# Designing a nanobody against an HSP20-like chaperone

The target is an HSP20-like chaperone from Chytridiomycota incertae sedis, possibly one domain of the full protein.

Target sequence: MLAPTVLWAQRTNEIFITIDLMDIENPTVNLTAEKLYFQGRSLGKDYEVELKFFNKIDPEASKQSITPRNAFFILIKEEKEKEYWPRLLEAKGKLHYLKTDFGRWKDEDDDDDVPNPMEGLDFSQVS

Starting nanobody, numbered sequentially along the chain: QVQLQESGGGLVQAGGSLRLSCAASGNPEVLSEVGWYRQAPGKEREFVAAIYGGDGTYYADSVKGRFTISRDNAKNTVYLQMNSLKPEDTAVYYCASGGFEYWGQGTQVTVSS

This is the structural model for those sequences.
Amino acid sequence: MLAPTVLWAQRTNEIFITIDLMDIENPTVNLTAEKLYFQGRSLGKDYEVELKFFNKIDPEASKQSITPRNAFFILIKEEKEKEYWPRLLEAKGKLHYLKTDFGRWKDEDDDDDVPNPMEGLDFSQVS
Amino acid sequence: QVQLQESGGGLVQAGGSLRLSCAASGNPEVLSEVGWYRQAPGKEREFVAAIYGGDGTYYADSVKGRFTISRDNAKNTVYLQMNSLKPEDTAVYYCASGGFEYWGQGTQVTVSS
């Protein structure tokens, strides 16, 4: 199993995660308050990743959208109106598959915007 | 301690060019991913361009074809080459490291008409 490239960004109350795989087949997604697990097949190869979060999210409020371009997740932080997480994952250290999503980042003081749910993506609750 | 420092800003006439630099002190791996942002008076910071280690570059639509982001690993520096500057490019420009862990203090770019 290969690890996919994962891009991430955060807002005051949300985490954005992009699994950078095209044409995902047979996806398995398992989201808990503590982790996101993803497995799927893309372009003839099998991929798997487990993201153990720095802090807790609310899986029932979180959303996902799997399209031909990627798998995109909007994860809702369990604690609201708190300081940004210092990193995405519980474990410290640099991981080769984890990259910063500079395009989705907002300054903590300016975070009044929520991604438009009509950005051409069909969102569903992550289960 | 790791610090990022922008330089290269200034006053330039429309159609002109500037090259911004983002230099890191301390850990050189802090520049493995770099994003440039800008903030005009009274506006929120907006994304300009990003570069990843060995992979690719990404640009906001408003700067594509005019700006080029690059890296010089020997100098531990990331550059933003800004060509065909317009008055709407006037802003303070900031660089940020991956994970948004470090930000520079900003460098002013002013484009006169």

All structures and binding effects here are computed rather than measured, and may be mistaken.

## Gly35Ser and Ser97His

What happens when CDR1 and CDR3 each get a larger polar residue?

Result: The design ranks worse than the starting baseline. Both original residues graze the target's Phe102, and with the replacements the nanobody has no reliable pose. Space around that ring may be limited.

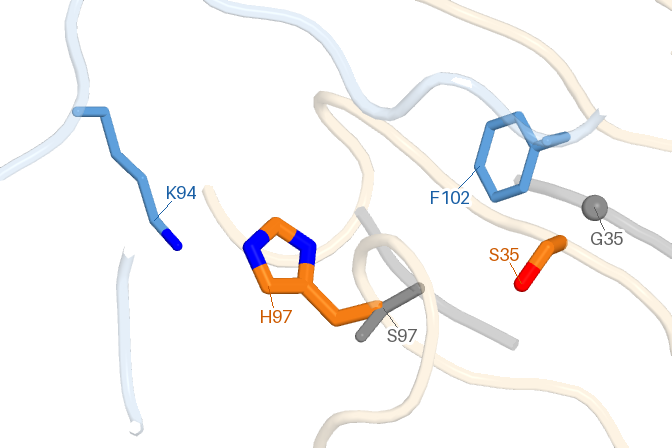
Gly35Ser and Ser97His near the target's Lys94 and Phe102, with old side chains gray, new ones orange and target residues blue. Each close-up shows one of several predicted models, with close polar atoms joined by dashes; the description keeps to bonds found in a majority of the models.

## Gly35Asn and Gly98Leu

Can two loop glycines take an amide and a branched hydrocarbon?

Result: A much weaker binder is expected. Both glycines lie lightly against the target's Phe102, and Gly98 also reaches its Thr100. The pose becomes uncertain, perhaps because the added side chains hold the surfaces apart.

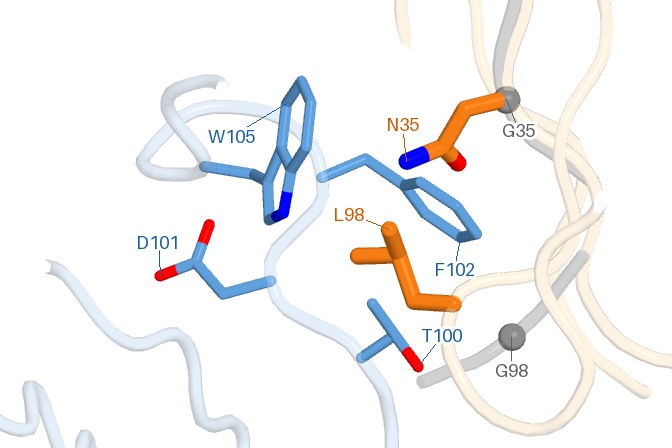
Gly35Asn and Gly98Leu, overlaid on the baseline pose, near the target's Thr100, Phe102 and Trp105.

## Ser32Glu and Gly98Leu

How does the same leucine fare alongside an acid in CDR1?

Result: This pair is expected to hurt. Ser32 hydrogen-bonds to the target's Lys94, so glutamate looks like a reasonable partner, but no dependable pose emerges. Leu98, shared with the previous design, is the likelier culprit.

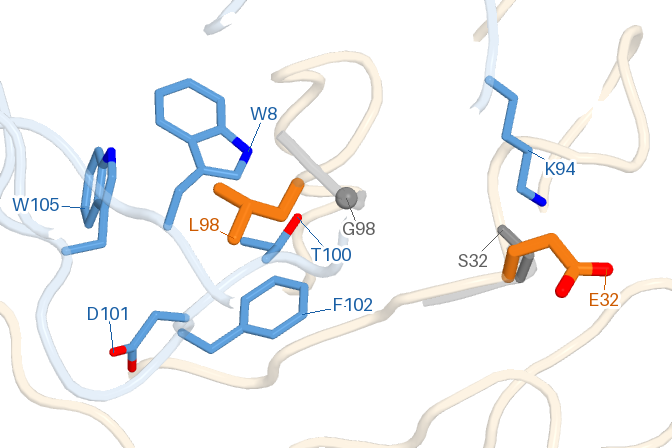
Ser32Glu and Gly98Leu, overlaid on the baseline pose, near the target's Lys94, Thr100 and Phe102.

## Tyr58Met, Gly98Ala and Glu101Arg

What does methionine in CDR2 do, combined with a methyl group and a charge reversal in CDR3?

Result: The design ranks better, and all three replacements enter the baseline. Ala98 keeps glycine's light touch on the target's Thr100 and Phe102, while binder positions 58 and 101 make no lasting contact before or after.

The gains appear elsewhere. Framework Arg45 forms a salt bridge with the target's Asp110, and the binder's Glu44 no longer sits close to that like charge. CDR3's Phe100 gains packing on the target's Lys106 and Asp107, though the binder's Glu33 and Tyr37 lose theirs on Lys99 and Trp105, respectively. A more positive binder may suit this acidic stretch, but no single replacement can take the credit.

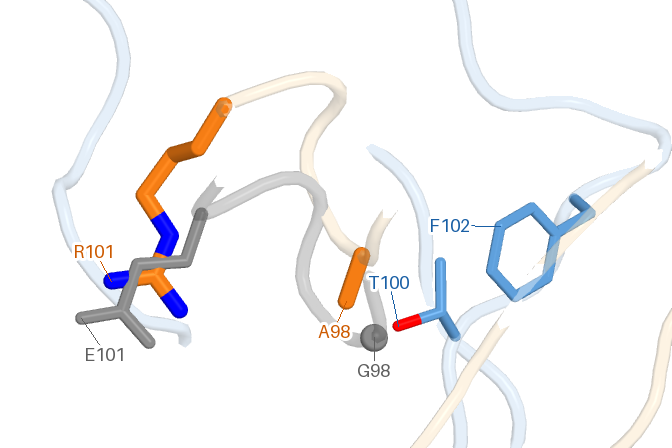
Gly98Ala and Glu101Arg, with the target's Thr100 and Phe102.

## Ser32Asp and Tyr52Val

What if CDR1 gains an aspartate while CDR2 trades a ring for valine?

Result: The combination is predicted to be damaging. Asp32 turns a faint contact with the target's Lys94 into a salt bridge. Val52 still packs against the target's Lys99 and Phe102 but loses tyrosine's hydrogen bond to the Thr100 backbone, which plausibly outweighs the new charge pair.

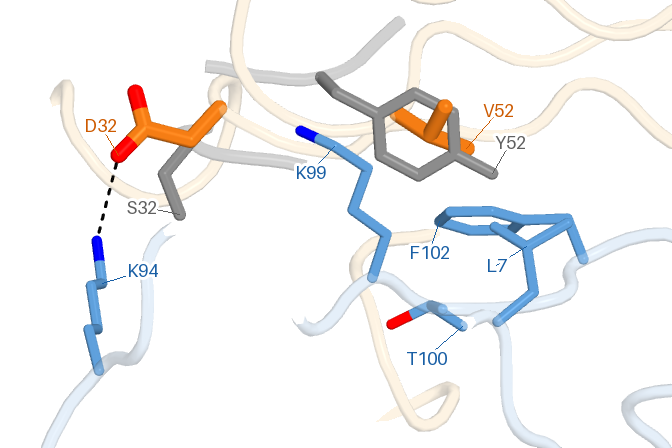
Ser32Asp and Tyr52Val, with the target's Lys94, Lys99, Thr100 and Phe102.

## Gly99Tyr and Phe100Pro

Can CDR3's aromatic ring move back one position, with proline in its place?

Result: A weaker binder is expected. Tyr99 packs on the target's Trp8 and Trp105, but Pro100 gives up phenylalanine's contacts with Trp105, Lys106 and Asp107. The binder's Arg45 also loses its salt bridge, and new packing by its Met58 and Ala98 apparently cannot compensate.

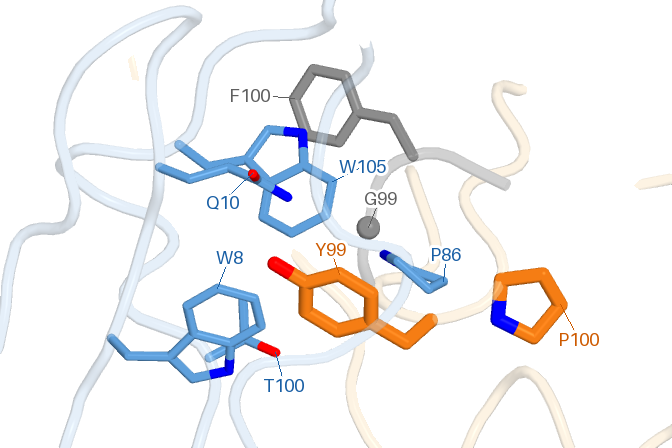
Gly99Tyr and Phe100Pro near the target's Trp8 and Trp105, with the baseline overlaid on the new pose.

## Ser32Thr and Gly35Asp

How does CDR1 respond to a threonine and an aspartate?

Result: The design ranks far worse. The original residues only brush the target, Ser32 at Lys94 and Gly35 at Phe102, yet the pose becomes unreliable. Burying a charge beside a hydrophobic ring is probably costly.

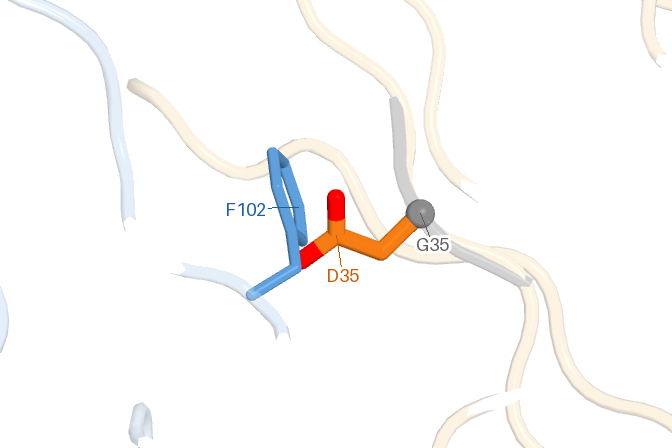
Gly35Asp, overlaid on the baseline pose, beside the target's Phe102.

## Glu29Arg and Ala98Tyr

What follows from a charge reversal in CDR1 and a large ring in CDR3?

Result: These replacements are expected to hurt badly. Arg29 forfeits glutamate's salt bridge to the target's Lys94. Tyr98 packs on that lysine instead of lying near Thr100 and Phe102, and the nanobody shifts. As with leucine, position 98 seems short of room.

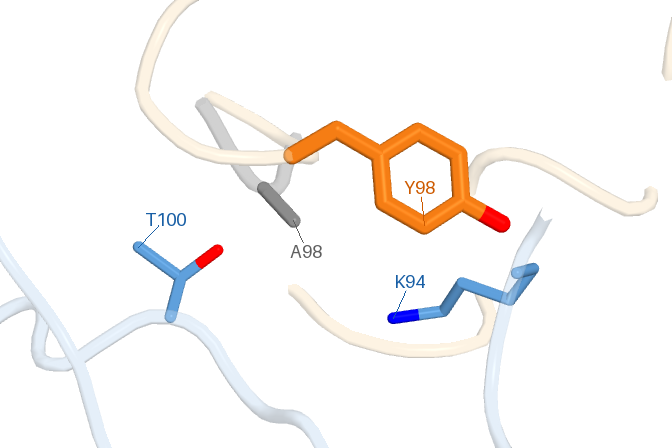
Ala98Tyr near the target's Lys94 and Thr100, with the baseline overlaid on the new pose.

## Ser97Leu and Gly99Ser

Can two small CDR3 residues grow?

Result: The design ranks worse. Neither new residue keeps its predecessor's slight contact with the target. The binder's Ala98 gains packing and its Arg101 pairs with the target's Glu108, but Phe100 comes away from the target's Trp105, Lys106 and Asp107. That loss may dominate.

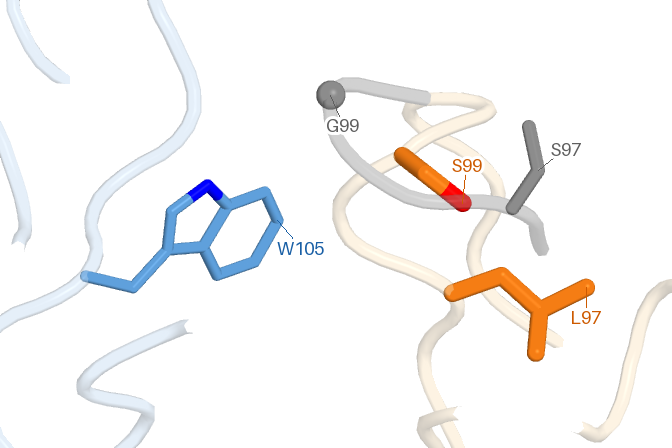
Ser97Leu and Gly99Ser, with the target's Trp105.

## Ser32Asp and Gly53Pro

How does the CDR1 aspartate do when paired with proline in CDR2?

Result: The pair is predicted to be advantageous and joins the baseline. Asp32 again bridges to the target's Lys94, this time with the binder's Tyr52 intact, while its Phe100 loses contact with the target's Lys106. Position 53 has no steady contact either way, though proline might stiffen the loop. The two contributions cannot be separated.

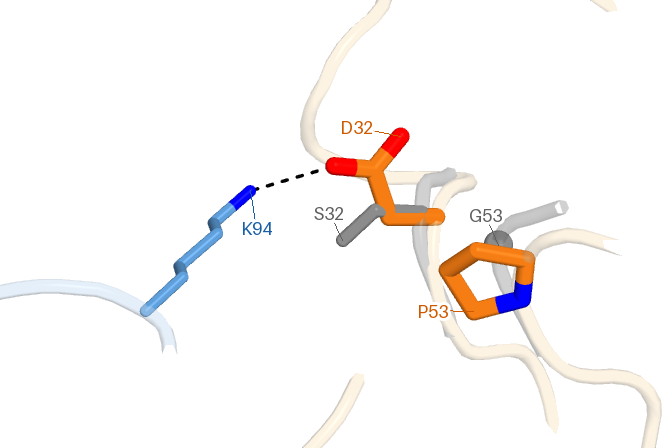
Ser32Asp and Gly53Pro, with the target's Lys94.

## Gly35Asp and Ser97Val

What about aspartate in CDR1 with valine in CDR3?

Result: The prediction is for a much weaker binder. Two small residues bordering the target's Phe102 grow, and no trustworthy pose remains. Serine, asparagine and aspartate at binder position 35 have all coincided with this outcome, suggesting that size matters beyond charge.

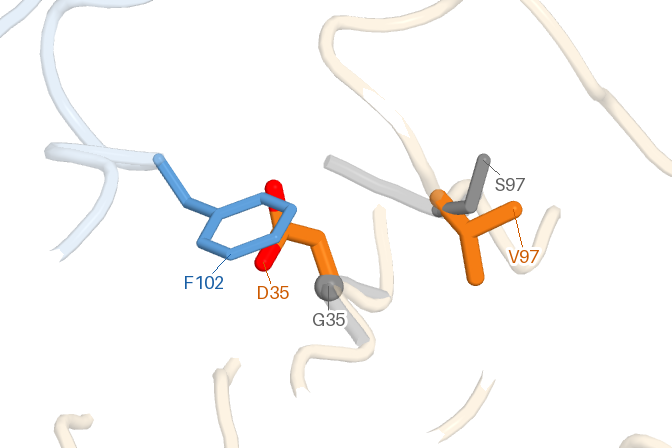
Gly35Asp and Ser97Val, overlaid on the baseline pose, beside the target's Phe102.

## Pro28Thr and Glu29Tyr

What comes of rewriting two neighbors early in CDR1?

Result: The change is expected to help, and both replacements are carried forward. Glu29 only grazes the target's Lys94 in the baseline, and neither new residue holds a contact. The binder's Ala98 now packs on the target's Thr100, but the contacts do not really explain the gain.

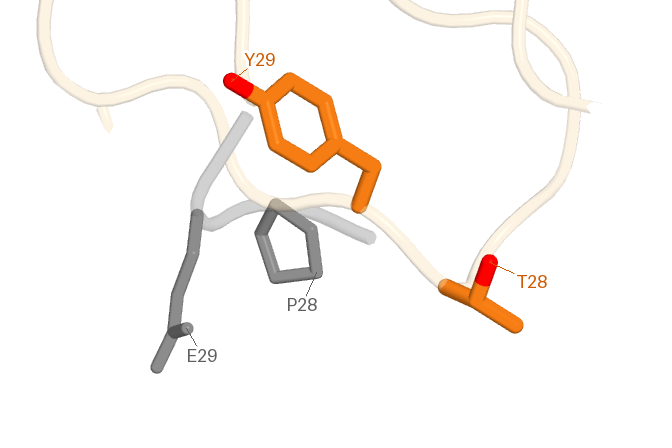
Pro28Thr and Glu29Tyr, with the baseline overlaid on the new pose and no target residue near enough to draw.

## Tyr52Trp and Gly99Phe

How do CDR2 and CDR3 respond to extra aromatic bulk?

Result: The design ranks far worse. Trp52 preserves tyrosine's packing and backbone hydrogen bond. Phe99, however, loses glycine's light contacts, the pose shifts, and the binder's Phe100 leaves the target's Trp105 and Asp107. Other residues gain contacts, but the disturbed CDR3 probably costs more.

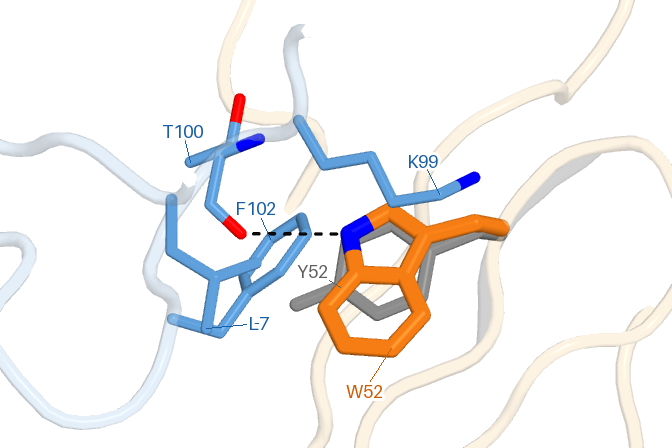
Tyr52Trp, with the target's Leu7, Lys99, Thr100 and Phe102.

## Glu33Tyr and Tyr52Trp

And if that tryptophan comes with a tyrosine in CDR1?

Result: The pair is predicted to be severely damaging. Glu33 hydrogen-bonds to both the backbone and side chain of the target's Thr100 and packs on Phe102. Tyrosine is unlikely to reproduce that geometry, and the variant has no dependable pose.

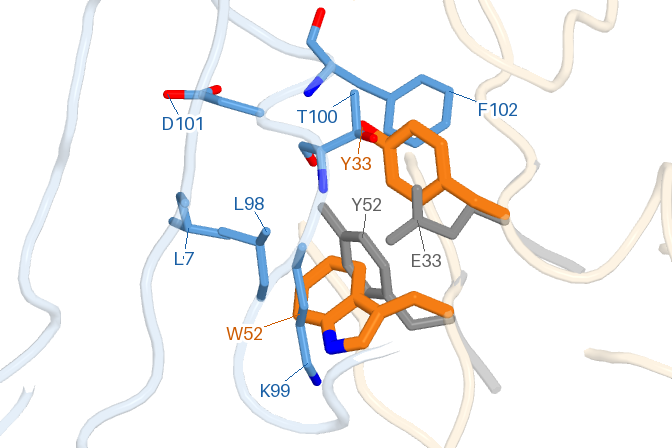
Glu33Tyr and Tyr52Trp, overlaid on the baseline pose, near the target's Lys99, Thr100 and Phe102.

## Tyr52Asn and Gly99Asn

Does asparagine suit these CDR2 and CDR3 positions?

Result: A far weaker binder is expected. The pose is uncertain. Asn52 probably lacks the reach and surface to cover the target's Lys99 and Phe102 while bonding to Thr100, and Asn99 may crowd the loop near the target's Trp105.

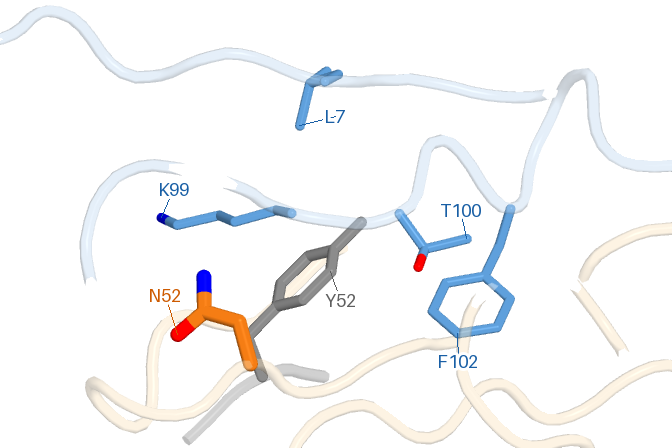
Tyr52Asn, with the target's Leu7, Lys99, Thr100 and Phe102.

## Ala98Gly and Phe100Pro

What happens when CDR3 regains a glycine and swaps phenylalanine for proline?

Result: The design ranks worse. Gly98 only skims the target's Thr100, where alanine packs, and Pro100 abandons the target's Trp105 and Asp107. The binder's Arg101 moves onto Trp105, perhaps softening the loss, but its Arg45 no longer bridges to the target's Asp110.

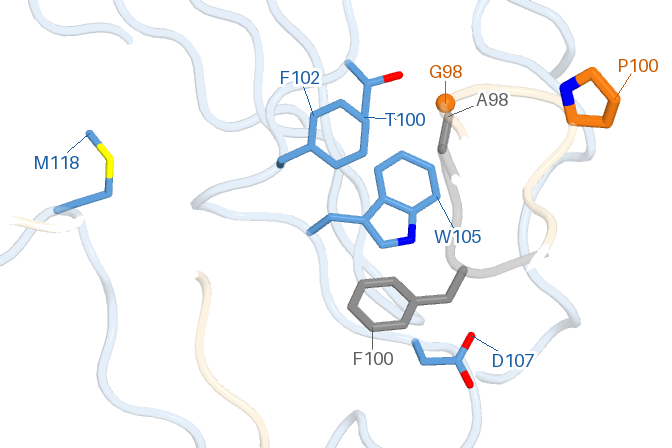
Ala98Gly and Phe100Pro, with the target's Thr100, Phe102, Trp105 and Asp107.

## Ala98Gly and Phe100Gly

What if both positions become glycine?

Result: This is expected to hurt greatly. Gly98 holds no contact, Gly100 merely brushes the target's Trp105 and Asp107, and the pose moves. Three consecutive glycines probably leave CDR3 floppy, with little to pack.

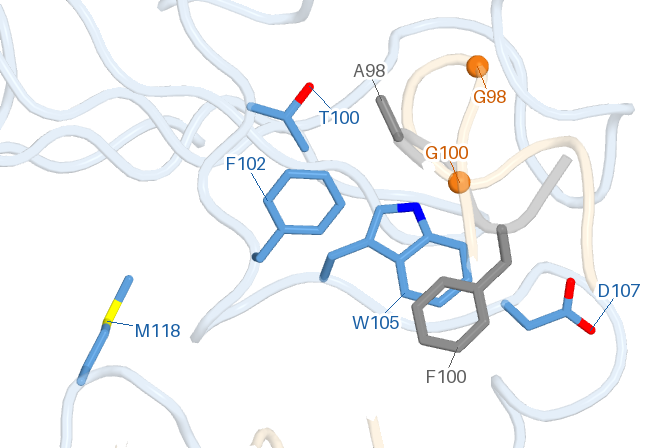
Ala98Gly and Phe100Gly, with the target's Thr100, Phe102, Trp105 and Asp107.

## Met58Phe, Ala96Thr and Phe100Asn

How does a ring in CDR2 combine with two polar residues in CDR3?

Result: The design ranks much worse. Phe58 gains only a faint contact with the target's Gly103, and Thr96 grazes Phe102 as alanine does. Asn100 packs on the target's Phe102 and Trp105 but loses Asp107. The nanobody shifts, and its Arg45 switches from the target's Asp110 to Asp107. A small amide seems a poor substitute for the ring.

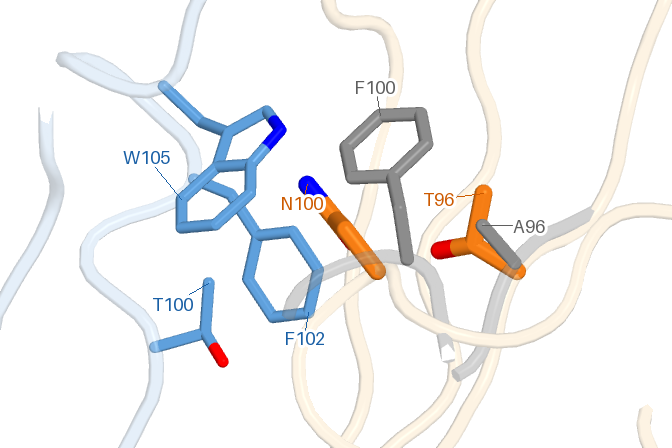
Ala96Thr and Phe100Asn near the target's Thr100, Phe102 and Trp105, with the baseline overlaid on the new pose.

## Val34Trp and Tyr52Phe

What if CDR1 gains a tryptophan and CDR2 loses a hydroxyl?

Result: The replacements are predicted to be very damaging, and no reliable pose is found. Phe52 lacks the hydroxyl that can bond to the target's Thr100 backbone. Val34 barely reaches the target's Phe102, and tryptophan there may disrupt the nanobody's own packing. Either could be responsible.

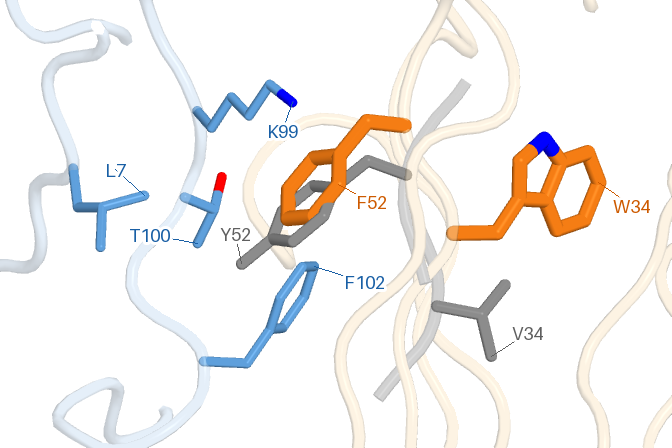
Val34Trp and Tyr52Phe, with the target's Leu7, Lys99, Thr100 and Phe102.

## What this target wants

The best design carries Pro28Thr, Glu29Tyr, Ser32Asp, Gly53Pro, Tyr58Met, Gly98Ala and Glu101Arg. It ranks far better than the start, and its modelled interface is confident.

Final sequence: QVQLQESGGGLVQAGGSLRLSCAASGNTYVLDEVGWYRQAPGKEREFVAAIYPGDGTMYADSVKGRFTISRDNAKNTVYLQMNSLKPEDTAVYYCASAGFRYWGQGTQVTVSS

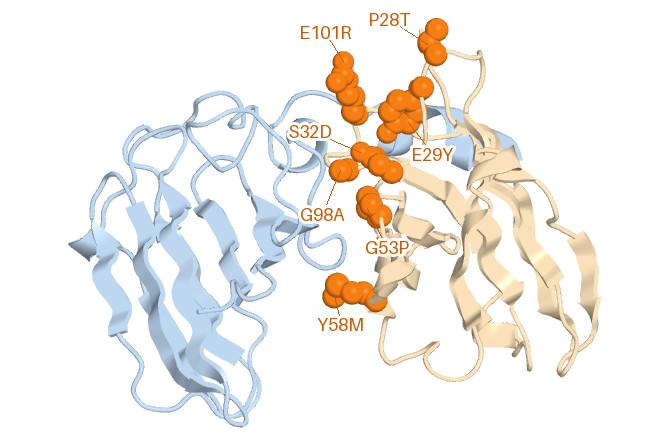
The final complex, with the target pale blue, the binder pale orange and the changed side chains as orange spheres.

The predictions favor a binder that encloses the target's Phe102 with Glu33, Tyr37, Phe47, Ala50 and Tyr52 while hydrogen-bonding to the nearby backbone. Glu33 and Tyr52 bond to the target's Thr100, and Tyr37 to Phe102 itself, so these positions appear to need both packing surface and a well-placed polar group.

In CDR3, the favored residues are a small alanine at 98 against the target's Thr100 and an aromatic ring at 100 against its Trp105 and Asp107. At the edge, the binder's Arg45 complements the target's Asp110. An aspartate at binder position 32 can pair with the target's Lys94, though that bridge is not among the final design's main contacts.

The predictions argue against enlarging binder positions 35, 97 and 99, putting anything bulky at 98, or giving up Tyr52 or Phe100. Since every design combines replacements, these are patterns rather than isolated effects.